# Varying an antibody against a bacillibactin transport regulator

The target is the bacillibactin transport regulator from Solibacillus.

Target sequence: MNGLRNAELVDKVVILVEKYSVHGYCLALVEEIIADEYPNYNMIFQQQVGMPVNEYITKVRLHKAEGLLEDTEMDFKEISKMIGMNGYFEFTQLFKRFHGVTPVDYRNQLHKQG

Starting antibody Fv, with VH and VL each numbered sequentially: VH: QVQLQESGPGLVKPSETLSLTCTVSGFSLDNNLIHWVRQAPGKGLEWLGVILGLGDTLYNTPFTSRLTISVDTSKNQFSLKLSSVTAADTAVYYCARSTTFPLEHWGQGTLVTVSS VL: EIVLTQSPDFQSVTPKEKVTITCRASQSVGRRLHWYQQKPDQSPKLLIKHVSELESGIPSRFSGSGSGTDFTLTINSLEAEDAATYYCQQHRLFLITFGQGTKLEIK

Here is the predicted structure of the unmutated complex.
Amino acid sequence: MNGLRNAELVDKVVILVEKYSVHGYCLALVEEIIADEYPNYNMIFQQQVGMPVNEYITKVRLHKAEGLLEDTEMDFKEISKMIGMNGYFEFTQLFKRFHGVTPVDYRNQLHKQG
Amino acid sequence: QVQLQESGPGLVKPSETLSLTCTVSGFSLDNNLIHWVRQAPGKGLEWLGVILGLGDTLYNTPFTSRLTISVDTSKNQFSLKLSSVTAADTAVYYCARSTTFPLEHWGQGTLVTVSS
Amino acid sequence: EIVLTQSPDFQSVTPKEKVTITCRASQSVGRRLHWYQQKPDQSPKLLIKHVSELESGIPSRFSGSGSGTDFTLTINSLEAEDAATYYCQQHRLFLITFGQGTKLEIK
Repeated sequence: MNGLRNAELVDKVVILVEKYSVHGYCLALVEEIIADEYPNYNMIFQQQVGMPVNEYITKVRLHKAEGLLEDTEMDFKEISKMIGMNGYFEFTQLFKRFHGVTPVDYRNQLHKQG
Repeated sequence: QVQLQESGPGLVKPSETLSLTCTVSGFSLDNNLIHWVRQAPGKGLEWLGVILGLGDTLYNTPFTSRLTISVDTSKNQFSLKLSSVTAADTAVYYCARSTTFPLEHWGQGTLVTVSS
Repeated sequence: EIVLTQSPDFQSVTPKEKVTITCRASQSVGRRLHWYQQKPDQSPKLLIKHVSELESGIPSRFSGSGSGTDFTLTINSLEAEDAATYYCQQHRLFLITFGQGTKLEIK
């Protein structure tokens, strides 16, 4: 009867990732805090959430980029830095993979609507 | 294929600054930690520090005043600078990659000799 | 600072024997303990992570056990290629230390 334990794990990891996602050490911090109680945390998280923790961190970073694209005129190089990514090219590719459009197209679409 | 390769001068004079470069490939820098570890001849492994993110570093206590670790992401290069070297700093220097804490991939190492 | 003390420092061993190496931490590290093998003139290689999880490509004759402060690396039926120096490593609070090493040589 692991349903409550699995939900507790997911909640703890989500809280840590939401708080620390933009730091390169985020995955190491999750392991530092979580792995003693949940040695198989990444497998359980993947089963419950549908992706491993490292991919979830990337997803959260990209959602933060979405907010910066909507709320600011920050250039994409600066946005990539703010969300913890090494460069514009990698940011653009990952954003497109997760959102289906490039950051340029996403911002242009917002400007047309607004 | 994950690869790390250290490079730098083999000989450094006492009191000068040791500078090394670690060139990396085969993984995204965003989700990986790069560590520096050294090994004096005939001795064990000594962890020097880690770059935790684009601007964050953590150094082993004895090295906090002399060590600088940095990254140039445009070149996929990590750098180590150790100032005011002495003969005690003679060692093989490794860079190593982790996603969390196990050092999963290591460079081949480069020997640095501190000698007049 | 957490000190890792390995035992023995050195052991001369016979092929096919079972070999046990210990690592003791000065404070509890939970499961934050990993093992490395370093052959002469080579870089260290990760063998075991999180006490007992074999790294991919490592022979099953290697195993790890323990928790807290006391940890053991075991080589069942030693082979000649296992002549190397073995290190334990911990990482509590992001600070990494290594044990002093255990050197195995073939008799």

All structures and binding outcomes here are computer predictions, not measurements.

## Step 1. What does VH T100I do?

Isoleucine replaces VH Thr100 in CDR-H3. The starting design has no reliable docking position, so the threonine's contacts are unknown.

Result: The variant is predicted to bind more weakly and is set aside. It cannot be placed reliably either, so no contacts explain the loss.

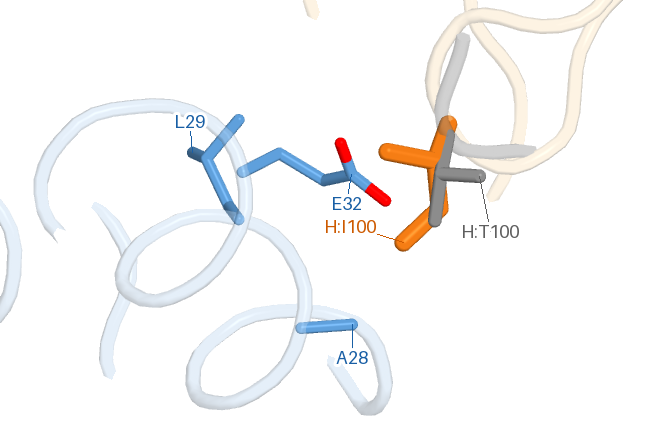
VH T100I near target Ala28, Leu29 and Glu32, with the old binder overlaid on the new pose (old side chain gray, new orange, target blue). Only one of the repeated predictions is pictured each time, with dashes for its possible hydrogen bonds; the discussion ignores those that don't recur across predictions.

## Step 2. How does VH T99Q fare?

Neighboring VH Thr99, also without defined contacts, becomes the longer glutamine.

Result: This is a predicted gain, and it is carried forward. A pose emerges with the glutamine grazing target Leu27 and Ala28, though such light contact hardly explains the gain.

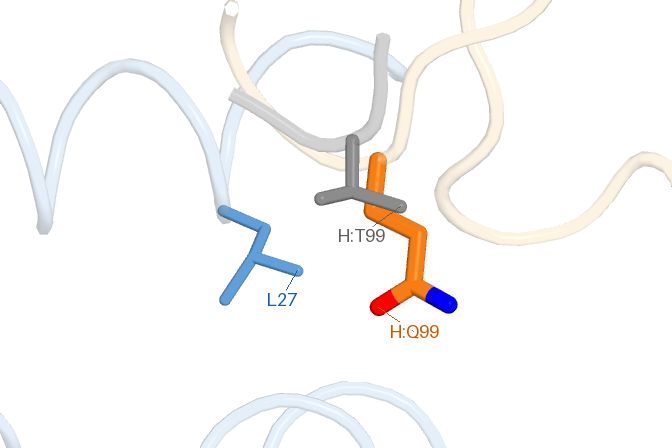
VH T99Q beside target Leu27.

## Step 3. What happens with VH L29S+D30S?

In CDR-H1, VH Leu29 rests against target Asn86, and its backbone hydrogen-bonds to Glu90. VH Asp30 hydrogen-bonds to target Thr58 and forms a salt bridge with Arg61.

Result: The variant is predicted to bind far more tightly and becomes the best design so far. VH Ser30 bonds to target Thr58 and Arg61 through both backbone and side chain, and nestles against Thr58 and Met85. VH Ser29 only brushes the target, but the backbones of VH Phe27 and Asn32 gain bonds to target Arg97 and Asn86, respectively. The serines may let the loop seat better, although this step cannot separate their effects.

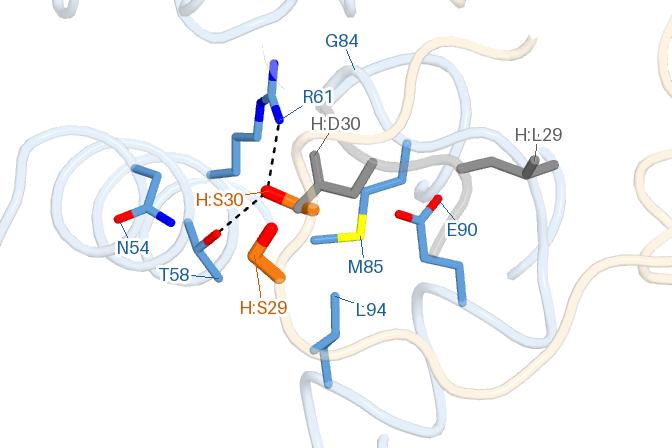
VH L29S+D30S among target Asn54, Thr58, Arg61, Met85 and Glu90.

## Step 4. Does VH S30M+L54H change binding?

Methionine replaces VH Ser30, the partner of target Thr58 and Arg61. Histidine replaces VH Leu54, which lies against target Lys81 from CDR-H2.

Result: Predicted binding is about the same, and neither mutation is kept. The histidine still meets Lys81. The methionine retains the backbone bond to Arg61 and contacts target Thr58, Leu62, Met85 and Leu94, so nonpolar packing may offset the lost hydrogen bonds.

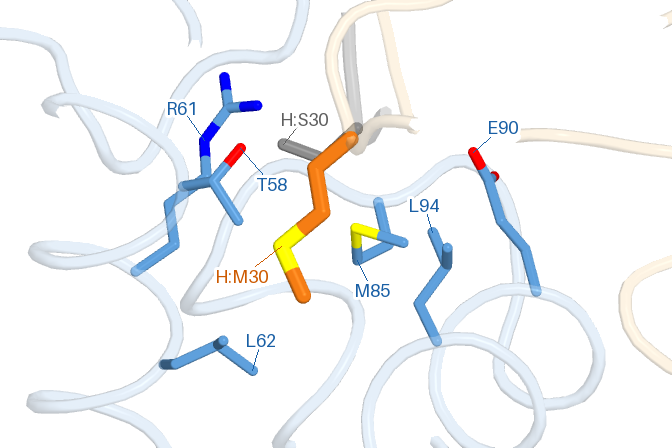
VH S30M with target Thr58, Arg61, Leu62, Met85 and Leu94.

## Step 5. What is the effect of VL R32H?

VL Arg32 in CDR-L1 forms salt bridges with target Glu32 and Asp36 and bonds to the Glu32 backbone.

Result: Histidine is expected to reduce affinity greatly, so arginine stays. Shorter and mostly uncharged, histidine only skims this acidic stretch of helix. A new salt bridge from VL Arg92 to target Asp36 apparently cannot compensate.

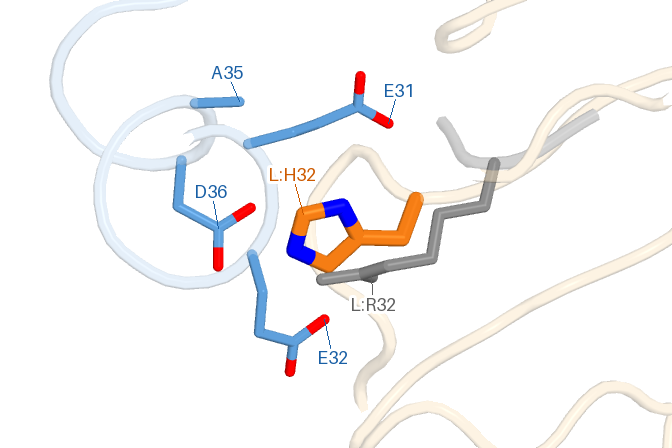
VL R32H facing target Glu31, Glu32, Ala35 and Asp36.

## Step 6. And VH N32H?

VH Asn32 in CDR-H1 bonds to target Asn86 through its backbone and to Glu90 through its side chain.

Result: The variant is inferior by the score and is dropped. Histidine keeps the Asn86 bond but not the one to Glu90, and VH Phe27 loses its bond to target Arg97. The ring probably cannot reproduce the amide's bonding geometry.

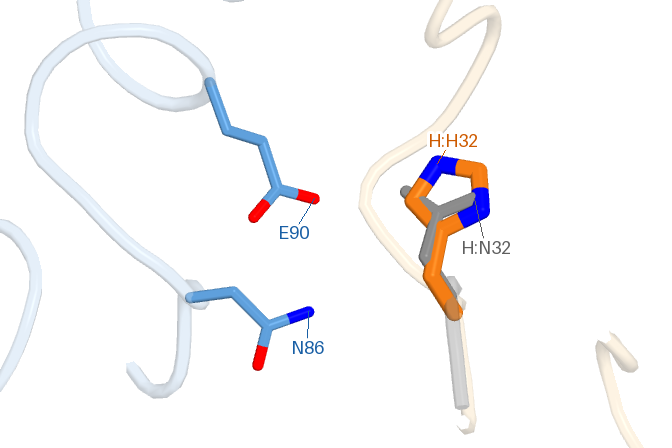
VH N32H with target Asn86 and Glu90.

## Step 7. How does VL R32K+F94V compare?

Lysine replaces VL Arg32, which pairs with target Glu32 and Asp36. Valine replaces VL Phe94 in CDR-L3, which covers target Ala28, Leu29 and Glu32.

Result: A large predicted loss rules out the pair. Lysine bridges only to Glu32, and valine makes no lasting contact. Either the missing salt bridge or the missing ring could be responsible, or both.

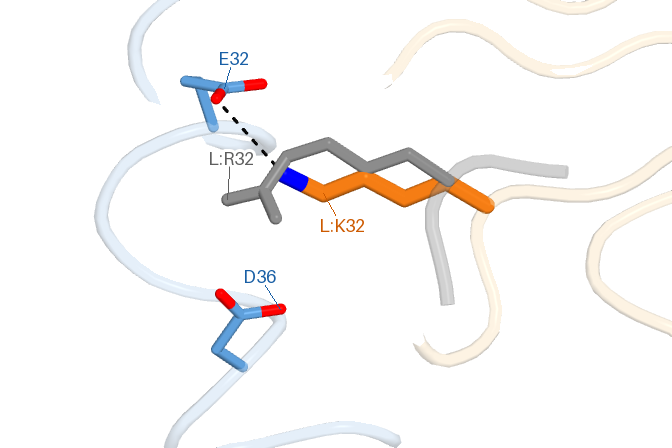
VL R32K opposite target Glu32 and Asp36.

## Step 8. What follows from VH S29L+S30N?

VH Ser29, lightly touching target Asn54, Thr58, Glu90 and Leu94, returns to leucine. VH Ser30, bonded to target Thr58 and Arg61, becomes asparagine.

Result: Binding is predicted to be much weaker, and both serines stay. Leucine lies against target Asn86, while asparagine holds Arg61 but not Thr58. VH Phe27 and Asn32 lose their backbone bonds to the target, suggesting that the loop sits differently.

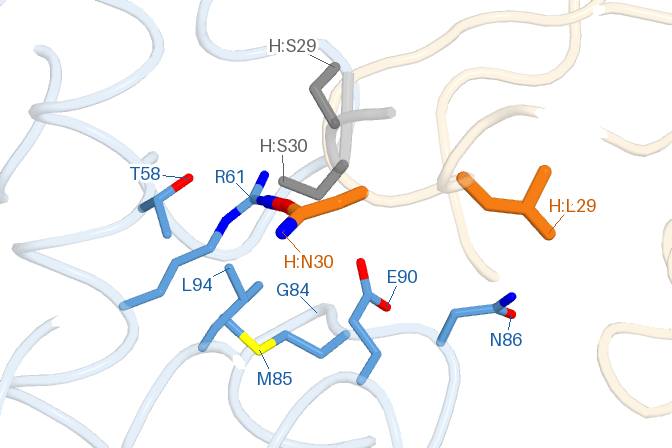
VH S29L+S30N near target Thr58, Arg61 and Asn86, with the old binder overlaid on the new pose.

## Step 9. What about VH S29L+VL R31K?

Leucine again replaces the lightly engaged VH Ser29. Lysine replaces VL Arg31, a CDR-L1 residue with no persistent target contact.

Result: The pair is far inferior by the score and is discarded. The lysine is no more engaged than the arginine. The leucine settles on target Asn86, and VH Ser30 loses its bonds to target Thr58, making leucine the likelier cause, though it is not tested alone.

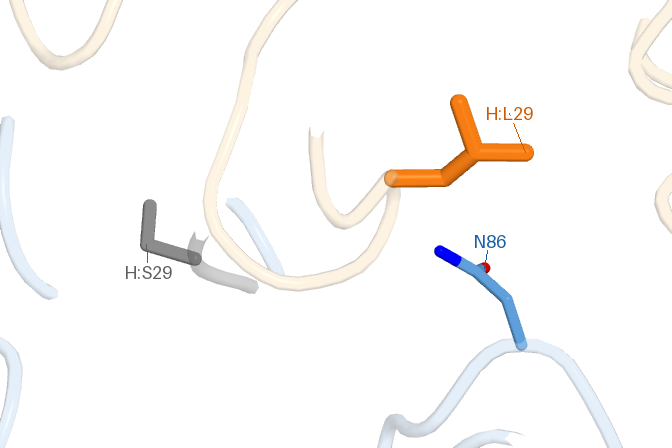
VH S29L beside target Asn86, with the old binder overlaid on the new pose.

## Step 10. Does VH F101M matter?

VH Phe101 in CDR-H3 leans on target Ala28 and Glu31. Methionine swaps its ring for a flexible chain.

Result: Predicted affinity is essentially unchanged, and phenylalanine remains. Methionine finds no consistent contact, so the ring's packing seems to contribute little.

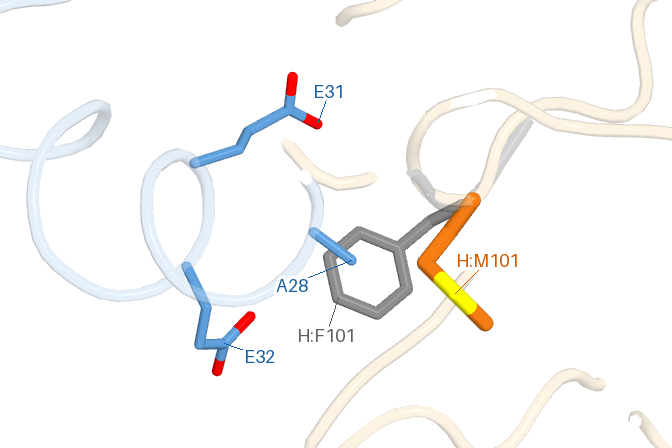
VH F101M near target Ala28, Glu31 and Glu32.

## Step 11. What does VH F27H do?

VH Phe27 in CDR-H1 lies against target Glu90, and its backbone bonds to Arg97.

Result: The mutation is expected to reduce affinity and is left out. Histidine does not stay in contact, and VH Ser30 and Asn31 lose some of their hold on target Thr58 and Asn54. The larger, nonpolar ring may help position the loop.

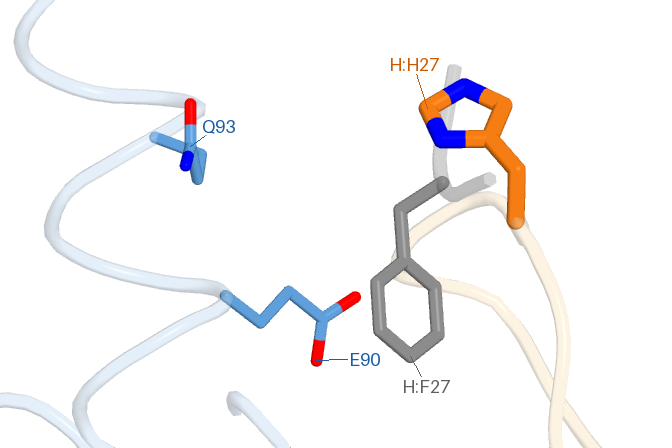
VH F27H with target Glu90 and Gln93.

## Step 12. How does VH L33P fare?

Proline replaces VH Leu33, a CDR-H1 residue that just grazes target Gly24, Tyr25 and Ala28.

Result: The predicted loss is large, so leucine stays. The antibody can no longer be placed with confidence. Proline restricts the backbone and lacks an amide hydrogen, which may distort the loop.

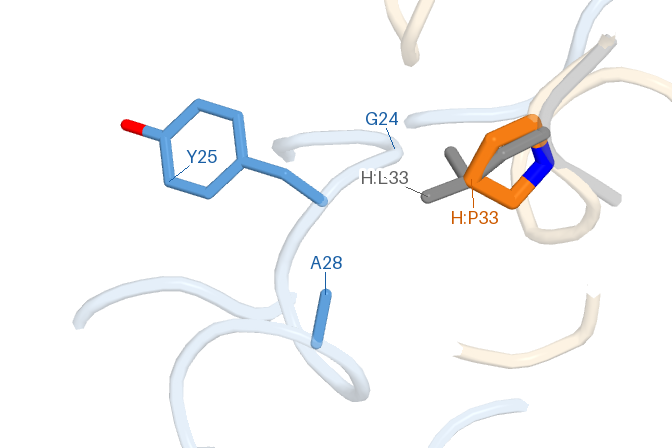
VH L33P overlaid on the earlier pose, near target Gly24, Tyr25 and Ala28.

## Step 13. What happens with VH S29M?

This time VH Ser29, with its faint contacts to target Asn54, Thr58, Glu90 and Leu94, changes alone.

Result: The variant is predicted to bind far more weakly and is dropped. Like leucine, methionine rests on target Asn86. The pose shifts, breaking the bonds from VH Ser30 to target Thr58 and from VH Phe27 to target Arg97. Bulk here appears to displace the loop.

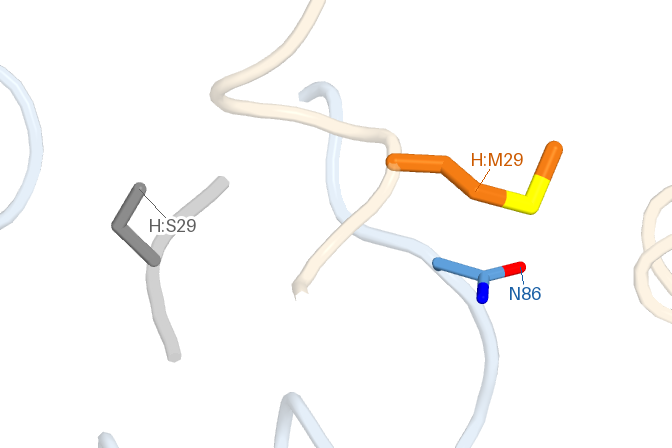
VH S29M beside target Asn86, with the old binder overlaid on the new pose.

## Step 14. How does VH G53N+T100K compare?

VH Gly53 in CDR-H2 brushes target Gly24 and Asn86. VH Thr100 fits against target Leu27, Ala28 and Glu31 and hydrogen-bonds to Glu31.

Result: Expected affinity falls sharply, and neither mutation is kept. No dependable pose remains to show why. Either larger side chain could crowd the interface.

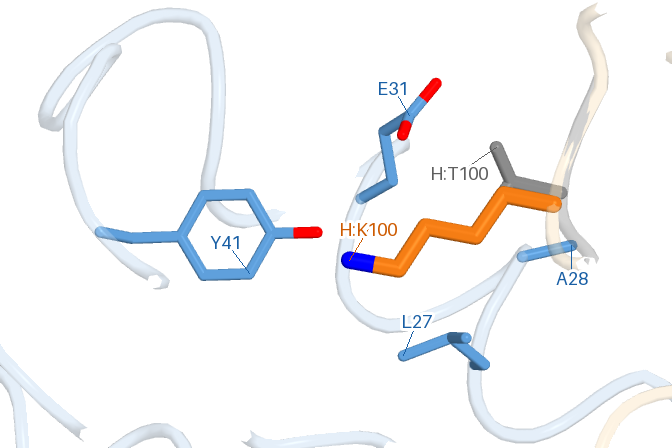
VH T100K overlaid on the earlier pose, near target Leu27, Ala28, Glu31 and Tyr41.

## Step 15. What is the effect of VL G30F?

VL Gly30 in CDR-L1 has no stable contact with the target. Phenylalanine adds an aromatic ring.

Result: The mutation is expected to enhance affinity and joins the best design so far. The ring lies against target Asp36, and this added surface plausibly outweighs the loss of the bond between VH Phe27 and target Arg97.

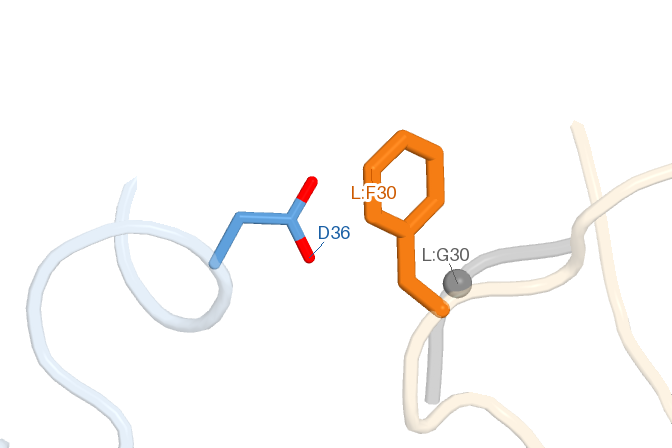
VL G30F beside target Asp36.

## Step 16. Does VH G53A change binding?

Alanine adds one methyl group to VH Gly53, which lightly touches target Gly24 and Asn86.

Result: It brings a large predicted loss, so glycine stays. The light contacts persist and VH Phe27 regains its bond to target Arg97, but the backbone-to-backbone bond between VH Leu52 and target Tyr25 disappears. Glycine may permit the loop shape that this bond requires.

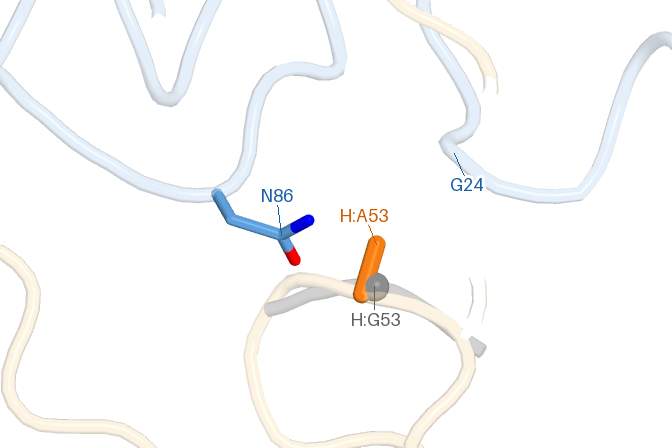
VH G53A with target Gly24 and Asn86.

## Step 17. What about VH S30R?

Long, positively charged arginine replaces VH Ser30, which bonds to target Thr58 and Arg61 and touches Met85.

Result: The variant is much inferior by the score and is set aside. Arginine merely grazes target Asn86, and VH Ser28 and Asn31 each lose a hydrogen bond. Since long methionine is tolerated in step 4, repulsion from target Arg61 is a likelier cause than length alone.

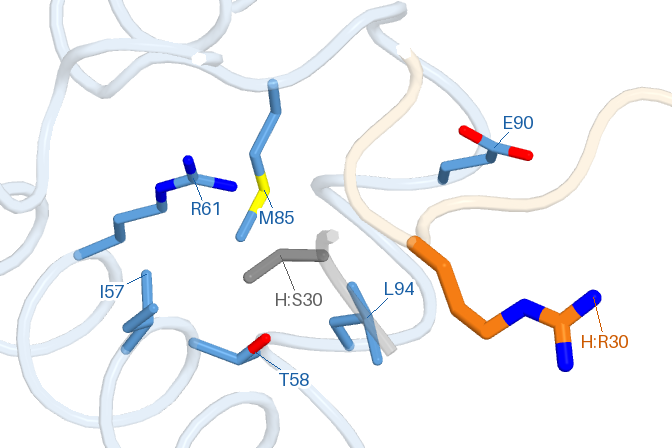
VH S30R among target Ile57, Thr58, Arg61 and Met85.

## Step 18. What does VH T100L do?

Leucine replaces VH Thr100, which sits against target Leu27 and Ala28 and bonds to Glu31.

Result: Binding is predicted to be far weaker, with no trustworthy pose, so threonine stays. Together with the loss for isoleucine in step 1, this suggests that the site prefers a compact side chain with a hydroxyl.

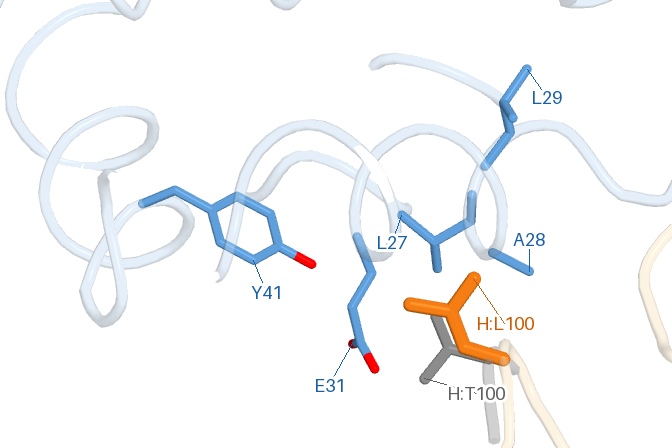
VH T100L overlaid on the earlier pose, near target Leu27, Ala28, Leu29, Glu31 and Tyr41.

## What this target wants from a binder

The best design overall carries VH L29S+D30S+T99Q and VL G30F. It is predicted to bind far more tightly than the start, and its interface is modelled with moderate confidence.

Final sequences: VH: QVQLQESGPGLVKPSETLSLTCTVSGFSSSNNLIHWVRQAPGKGLEWLGVILGLGDTLYNTPFTSRLTISVDTSKNQFSLKLSSVTAADTAVYYCARSQTFPLEHWGQGTLVTVSS VL: EIVLTQSPDFQSVTPKEKVTITCRASQSVFRRLHWYQQKPDQSPKLLIKHVSELESGIPSRFSGSGSGTDFTLTINSLEAEDAATYYCQQHRLFLITFGQGTKLEIK

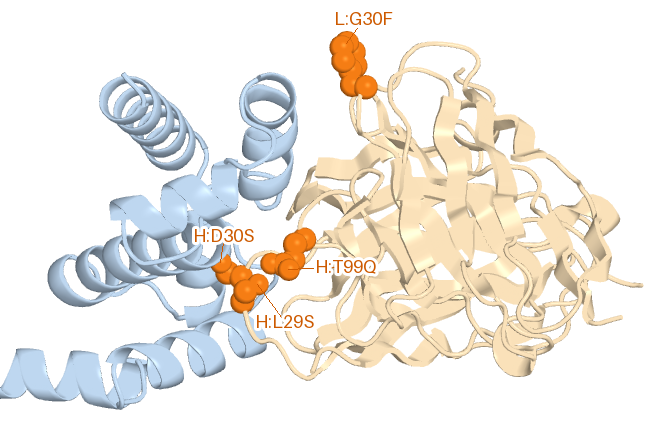
The final complex, with the target pale blue, the binder pale orange and side chains that differ from the start as orange spheres.

In CDR-H1, the predictions favor a small residue at VH 29 and serine at VH 30 to bond with target Thr58 and Arg61, with methionine a possible alternative at VH 30. They also favor VH Phe27 and Asn32 next to target Glu90. In the other heavy-chain loops, they prefer VH Gly53 beside the backbone bond to target Tyr25, VH Gln99 bonding to target Asn54, and VH Thr100 bonding to target Glu31. VH Phe101 seems less important.

For the target's acidic Glu32 and Asp36, the predictions favor arginine at VL 32, which reaches both, and a ring at VL 30 to rest on Asp36. VL Phe94 may add useful packing on target Ala28 and Leu29.

They argue against bulk at VH 29, arginine at VH 30, proline at VH 33, even a methyl at VH 53, larger nonpolar residues at VH 100, and histidine at VH 27, VH 32 or VL 32.